User: What are the two sequences?

Model: The target is a nitroreductase family deazaflavin-dependent oxidoreductase from Crenarchaeota archaeon 13_1_40CM_3_53_5, or possibly one domain of it: MHSQHEGDEGLNTQRFLSASHTFWYRASGGRILTKMHGADVLLLTTTGRKTGKKRTTPLIYVQDGDNLAIVASNGGRDRDPTWWTNLQHNPRAQVQVKRERKTMTAEKAGPEDNVRLWSMLTKAYPAYDDYQKKTKRTIPIVILRPGSE

The starting 71-residue minibinder is: SEEEREEARNEAFDELIDFIAEKGLDDLLEKYIGFYPSDEDISEFVEILKEYGIELSFEIARSFFEAAQEQ

Modelled complex:
């Protein structure tokens, strides 16, 4: 899809693709559709800040030790994606990586981690550099840490 | 019975997932989870699966894509 001007139609397409991807990933128990454009994908489930409803989003990630790193790019739009807004209010999230599900805690990467993780994420998915060029917003990198139980 | 039909539908779904995973056919499925699968798209998917030796009725296949839309 070549979209220089993303209107309501483009946004609806992204929502449908995300919902369909999530369904097949989840329904297969993480056996299929675990990659996107050659990059590994996780399912992130966050809790809506006003409604309490769960929202699940497939996201490209990279492994960083025991942590996972994801990008709040929103396709280069000037607004944060809803899942990041939700995490800022409730940083606990359910994360599925292939067949494994676990609770993780989200935090925004600090400046040093941001530089390092951006390099890793753009190696996995080069389009993130293009997304950063589309917006004046500094695209956040979000670190998912294992739960302490 | 309705229970038997539902079980058959669930079994067909599991068989499809096993097949896609075993044969590495994620790319095939990705073509049909795009913008908006029409009845013609679903029929095409069923015919392609038949070429791989998988018999899946149109109604059962449609139900899988309908469930994906409800997410």
């Amino acid at each position: 899809m070549h979209s220089q001007h993303e209107g309501d139609e483009g946004l609806n397409t992204q929502r449908f693709l995300s919902a369909s991807h999530t369904f097949w990933y989840r329904a297969s128990g993480g056996r299929i559709l675990t990659k996107m454009h050659g990059a590994d994908v996780l399912l992130l489930t966050t809790t809506g800040r006003k409604t309490g409803k769960k929202r699940t989003t497939p996201l490209i990630y990279v492994q960083d030790g025991d942590n996972l790193a994801i990008v709040a790019s929103n396709g280069g739009r000037d607004r944060d994606p809803t899942w990041w807004t939700n995490l800022q209010h409730n940083p606990r999230a359910q994360v599925q990586v292939k067949r494994e599900r676990k609770t993780m805690t989200a935090e925004k990467a600090g400046p040093e981690d941001n530089v390092r993780l951006w390099s890793m994420l753009t190696k996995a998915y080069p389009a993130y550099d293009d997304y950063q060029k589309k917006t004046k917003r500094t695209i956040p990198i979000v670190i998912l840490r294992p739960g302490s139980e | 019975s309705e229970e038997e039909r539902e079980e058959a539908r669930n079994e067909a779904f599991d068989e499809l997932i096993d097949f896609i995973a075993e044969k590495g056919l994620d790319d095939l499925l990705e073509k049909y989870i795009g913008f908006y699968p029409s009845d013609e798209d679903i029929s095409e998917f069923v015919e392609i699966l038949k070429e791989y030796g998988i018999e899946l009725s149109f109604e059962i296949a449609r139900s899988f894509f309908e469930a994906a839309q409800e997410q």

User: Where do they meet?

Model: Along a target helix bearing F16, F23 and W24, and the following loop with R31, I32 and L33. The binder contributes helices 1, 2 and 4 and a loop. All structures and binding effects here are computed, not measured. Each round modifies the parent sequence, the best design so far.

User: How would binding shift with I20Q, A67V and A68V?

Model: It would probably weaken greatly, with no reliable pose. Binder I20 touches target I32, and both alanines touch target F23. Added polarity or bulk could be responsible.

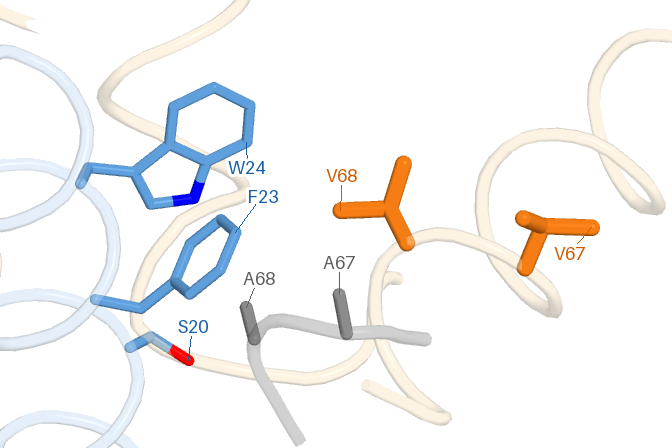
A67V and A68V overlaid on the parent pose near target S20, F23 and W24, with old side chains gray, new ones orange and target residues blue. Here and below, any dashes link polar atoms that lie close in one sampled model; the text counts only contacts that most of the models share.

User: Does A68R enhance binding?

Model: No, predicted binding falls sharply, and the pose becomes uncertain. A long, charged arginine probably fits poorly where helix 4's small alanine meets target F23.

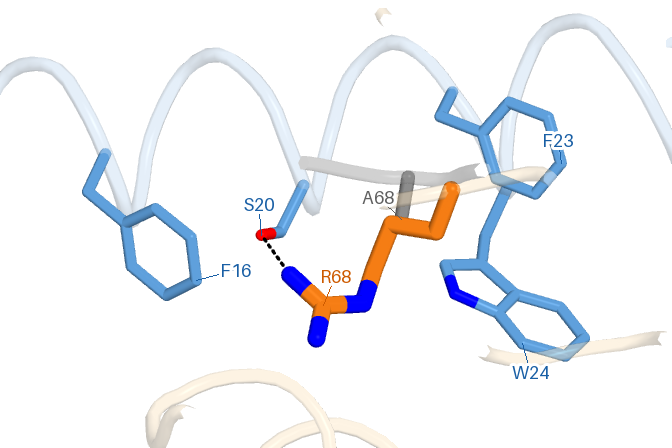
A68R near target F16, S20, F23 and W24.

User: Do Y36P and A67L compromise recognition?

Model: No, predicted recognition improves, and both carry forward. In the binder's loop, proline rests against target F16, which tyrosine only grazes. Leucine keeps alanine's contact with target F23 and offers more nonpolar surface. Either could drive the gain.

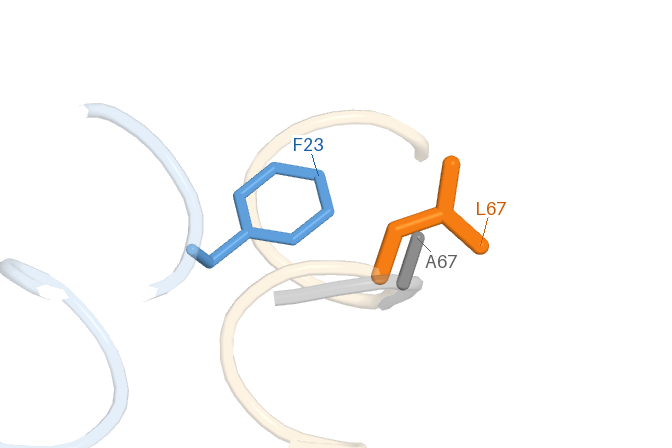
A67L beside target F23.

User: Would D26E and E30P strengthen the grip?

Model: No, the modelled grip weakens greatly, leaving no dependable pose. Binder D26 touches target I32 and hydrogen-bonds to the backbone of target L33, a residue binder E30 also contacts. Glutamate may overreach that bond, or proline may distort helix 2.

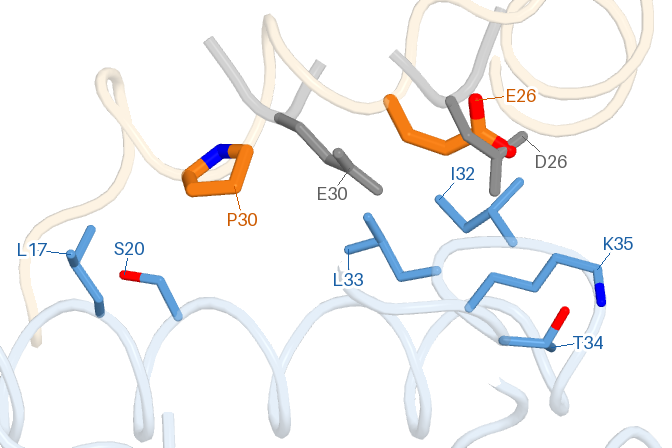
D26E and E30P near target I32, L33 and T34.

User: How do I20L, F35L and F65V affect the thermodynamic favourability of binding?

Model: It is predicted to drop steeply, with no convincing pose. In the parent, I20 meets target I32, F35 brushes target F16, and F65 lies against target W24. All stay hydrophobic, so shape or size may be the trouble.

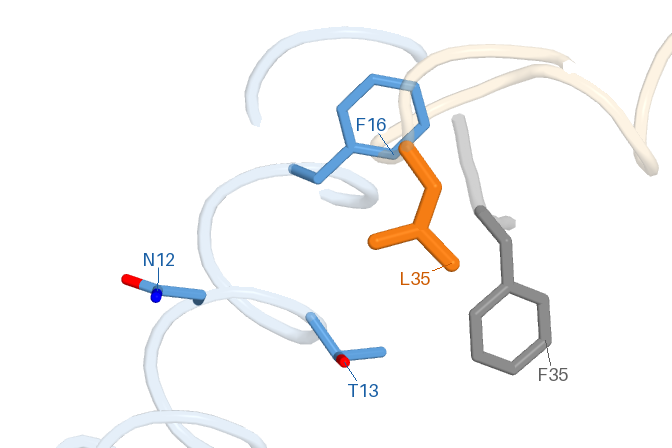
F35L overlaid on the parent pose near target N12, T13 and F16.

User: Is G34A worse at binding than the parent sequence?

Model: No, it is predicted to be equivalent, so the parent stays. Like glycine, alanine at this loop position only skims target T13, F16 and L17.

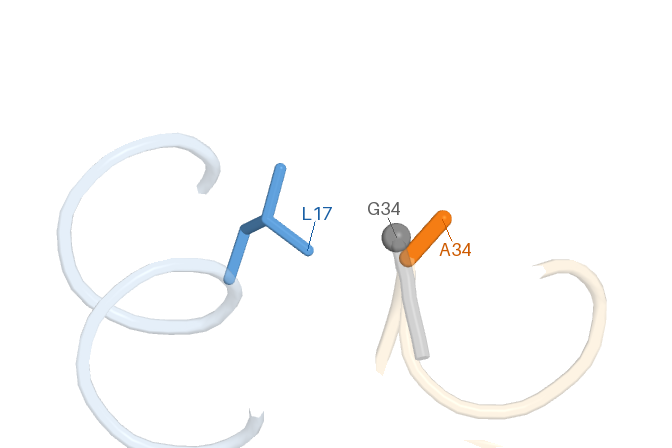
G34A beside target L17.

User: What would F65M and L67F do to binding?

Model: It would likely weaken severely, and the pose is unreliable. These helix 4 positions contact target W24 and F23, respectively. Removing one ring may loosen the packing, while adding the other may crowd it.

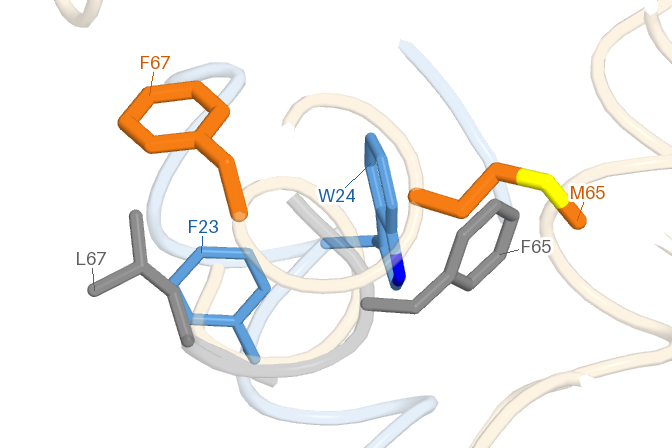
F65M and L67F overlaid on the parent pose near target F23 and W24.

User: Does the I17G, L29I and I33E variant bind better?

Model: No, predicted binding is far weaker, without a credible pose. Binder I17 and L29 both contact target W24, and binder I33 meets target L17 and S20. Glycine strips away packing surface and glutamate brings charge to a largely nonpolar patch, both plausible costs.

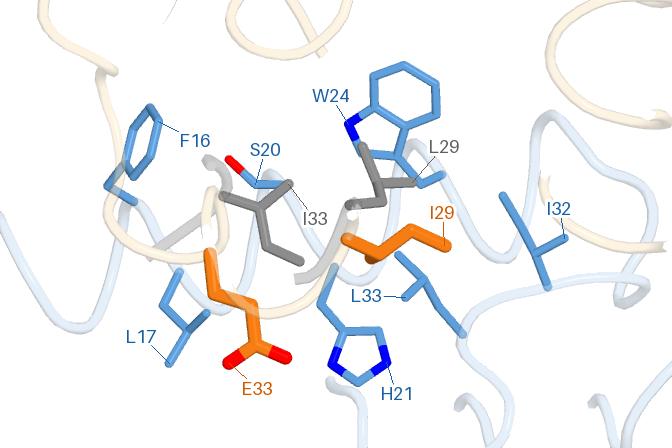
L29I and I33E overlaid on the parent pose near target L17, S20, W24 and L33.

User: Does F35K compromise recognition?

Model: Yes, predicted recognition suffers. The binder's phenylalanine grazes target F16, whereas lysine makes no lasting contact and the binder sits differently. So light a contact hardly explains the loss.

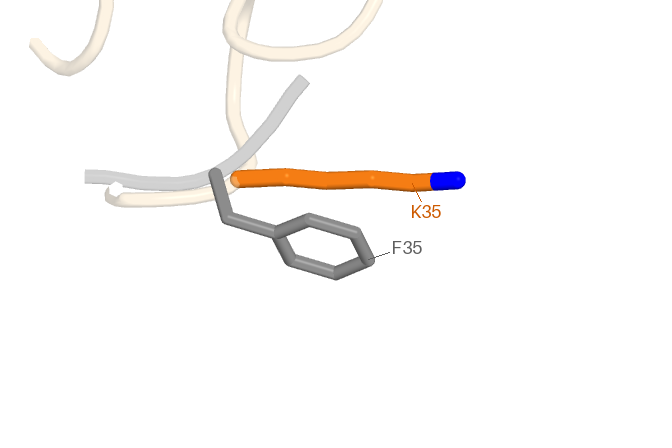
F35K, with the old binder overlaid on the new pose.

User: Would F13L tighten the grip?

Model: Yes, predicted binding strengthens, and L13 carries forward. This helix 1 position keeps target F23 and W24 but releases A27, which binder I17 picks up. Binder P37 gains target F16 and binder A68 gains target S20, while binder F65 loses its packing on target W24. The smaller side chain may let the surfaces settle together.

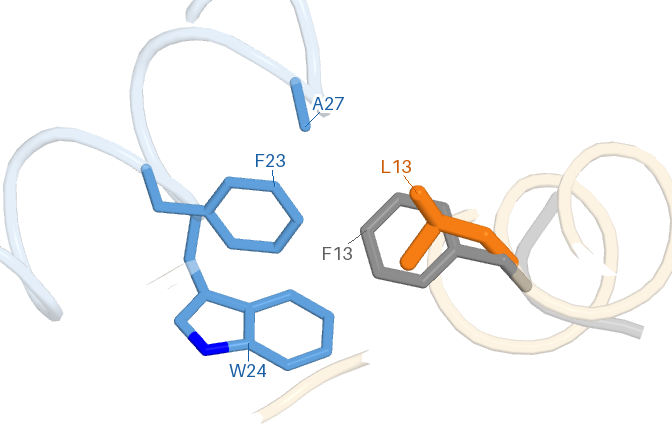
F13L beside target F23, W24 and A27.

User: How does favourability respond to I20F and L29M?

Model: Computed favourability plunges, and no trustworthy pose emerges. In the parent, I20 contacts target I32, and L29 contacts target W24 and L33. A bulky ring or a more flexible chain may upset that fit.

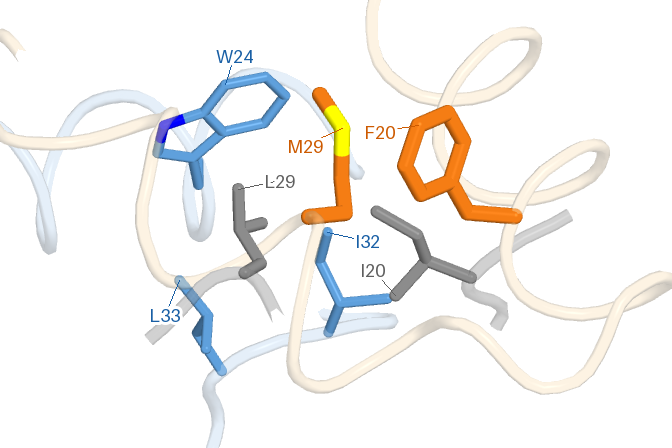
I20F and L29M overlaid on the parent pose near target W24, I32 and L33.

User: Is the D26S and I33N variant worse than the parent?

Model: Yes, it is predicted to be much worse, with an uncertain pose. Serine may be too short for binder D26's bond to the target L33 backbone. Polar asparagine may poorly replace isoleucine against target L17, S20 and H21.

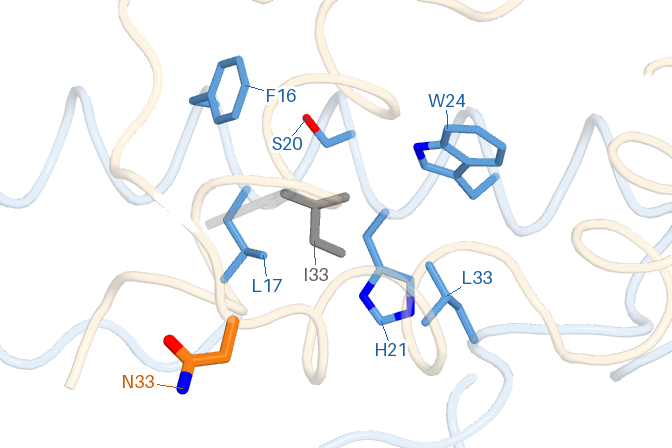
I33N overlaid on the parent pose near target L17, S20 and H21.

User: How would binding shift with I33M, G34A and F64I?

Model: It would probably strengthen, and all three carry forward. Methionine keeps target L17, S20 and H21 and also reaches target W24 and L33. Binder A34 remains peripheral, and binder I64 still meets target W24. Binder I17, P37 and A68 lose target I32, F16 and S20, respectively. Methionine's reach may help, but this round doesn't isolate it.

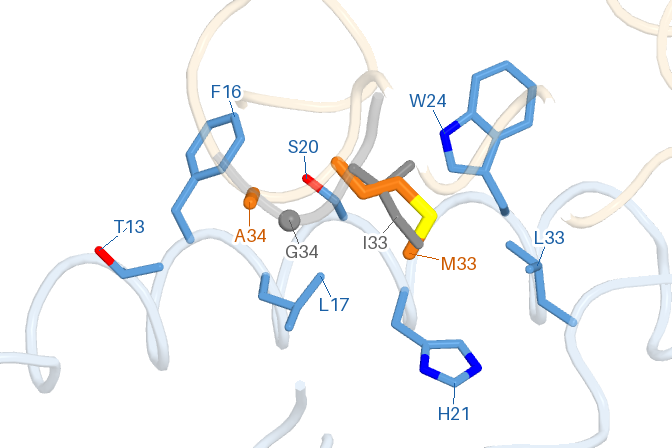
I33M and G34A near target L17, S20, H21, W24 and L33.

User: Do I17L, A34S and A68K enhance binding?

Model: No, predicted binding drops drastically, with no reliable pose. Leucine may fit differently where binder I17 meets target W24, A27 and S28, while binder A34 hardly touches the target. Lysine replaces the alanine against target F23, echoing arginine's apparent mismatch there.

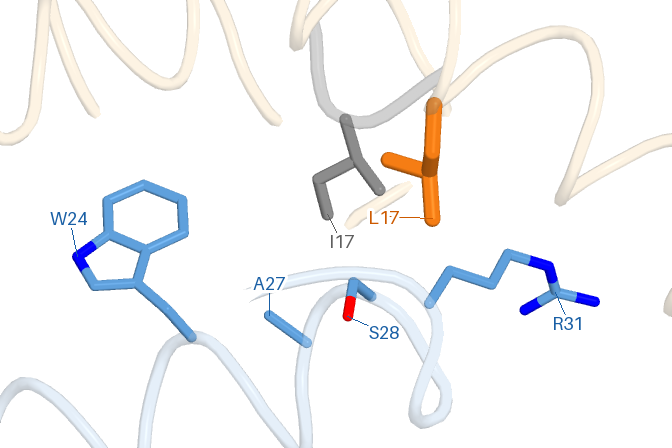
I17L near target W24, A27, S28 and R31.

User: Do E30Q and F35D compromise recognition?

Model: Yes, severely, by prediction. Glutamine preserves the contact with target L33, but aspartate only brushes target T13 and F16, where phenylalanine rests on T13. These small contact changes don't explain so large a loss.

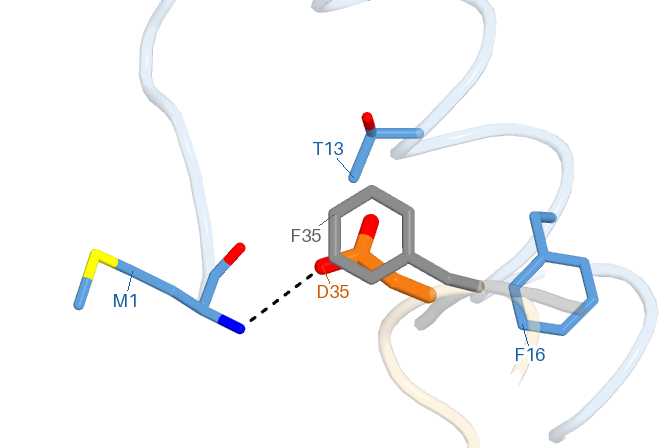
F35D near target M1, T13 and F16.

User: Would M33I, A34V and F35K strengthen the grip?

Model: No, predicted binding stays roughly level, and the parent remains. Isoleucine keeps only target L17 and S20, valine stays peripheral, and lysine gives up target T13. Binder F65 regains target W24, perhaps compensating. Methionine's extra reach therefore looks dispensable in this combination.

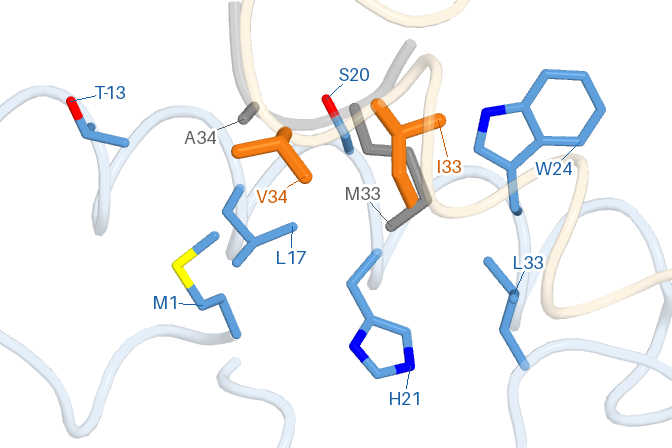
M33I and A34V near target L17, S20, H21, W24 and L33.

User: How does F35K alone affect favourability in this parent?

Model: It is predicted to be about unchanged, so F35 stays. Lysine trades packing on target T13 for a glancing touch on target F16. The same substitution hurts the earlier parent, so its effect apparently depends on the surrounding sequence.

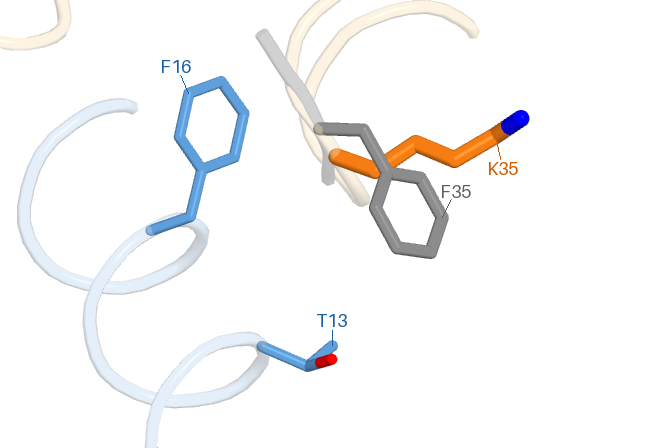
F35K near target T13 and F16.

User: Is the D26N and F65L variant a worse binder?

Model: Yes, it is predicted to be worse. Asparagine keeps the bond to the target L33 backbone but loses target I32. Leucine drops phenylalanine's faint touch on target W24, which binder L16 also loses and binder A68 gains. Either substitution could be responsible.

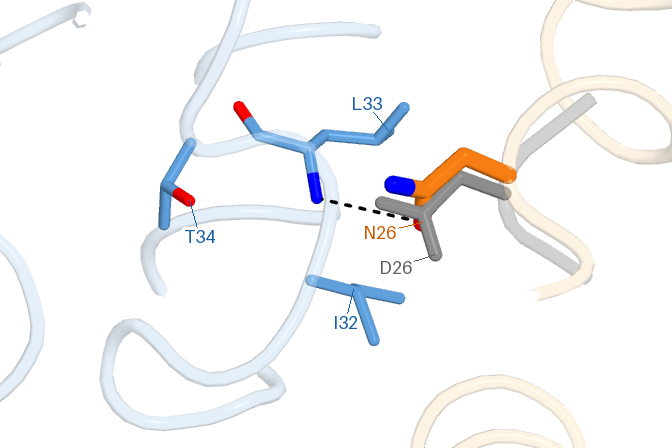
D26N near target I32, L33 and T34.

User: How would binding shift with P36L and A68S?

Model: It would probably barely move, and neither is kept. Leucine loses proline's contact with target F16, but little serine still fits against target F23. Binder Q69 gains a hydrogen bond to target S20, possibly offsetting the loss.

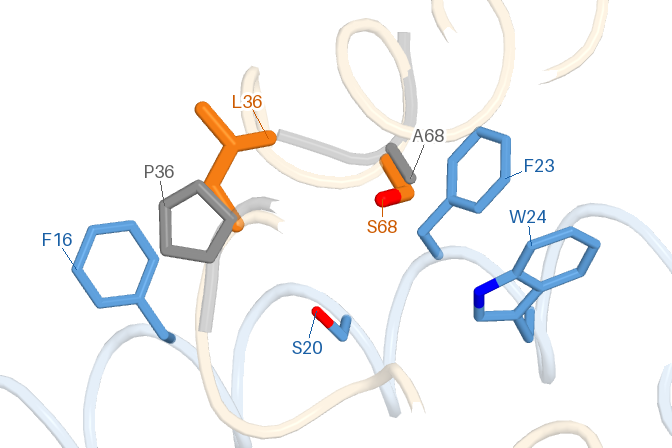
P36L and A68S near target F16, S20, F23 and W24.

User: Which design comes out best overall?

Model: The one carrying F13L, I33M, G34A, Y36P, F64I and A67L, predicted to bind far better than the start, with a confidently modelled interface: SEEEREEARNEALDELIDFIAEKGLDDLLEKYMAFPPSDEDISEFVEILKEYGIELSFEIARSIFELAQEQ

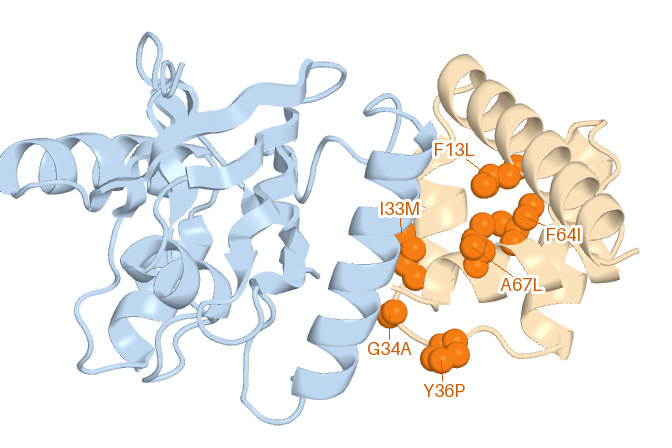
The final complex, with the target pale blue, the binder pale orange and side chains that differ from the start as orange spheres.

User: What does this target want from a binder?

Model: The predictions favor hydrophobic side chains around target W24, supplied by binder L13, L16, I17, L29, M33 and I64. Against target F23, they favor leucine at binder positions 13 and 67 and something small at 68, alanine or perhaps serine. Binder position 33 appears to need a nonpolar chain, either methionine or isoleucine, and binder P36 covers target F16.

At the target's loop, they favor keeping binder I20 against I32 and binder D26 bonded to the L33 backbone. Binder D18 forms a salt bridge with target R31, though no round tests it. Binder position 34 tolerates glycine or alanine, while lysine at 35 depends on context.

The predictions disfavor a long, charged residue at binder position 68. Polar residues at 33, aspartate at 35, proline at 30 and replacements at 17, 20, 26, 29 or 65 also look risky, although that evidence comes only from combined substitutions.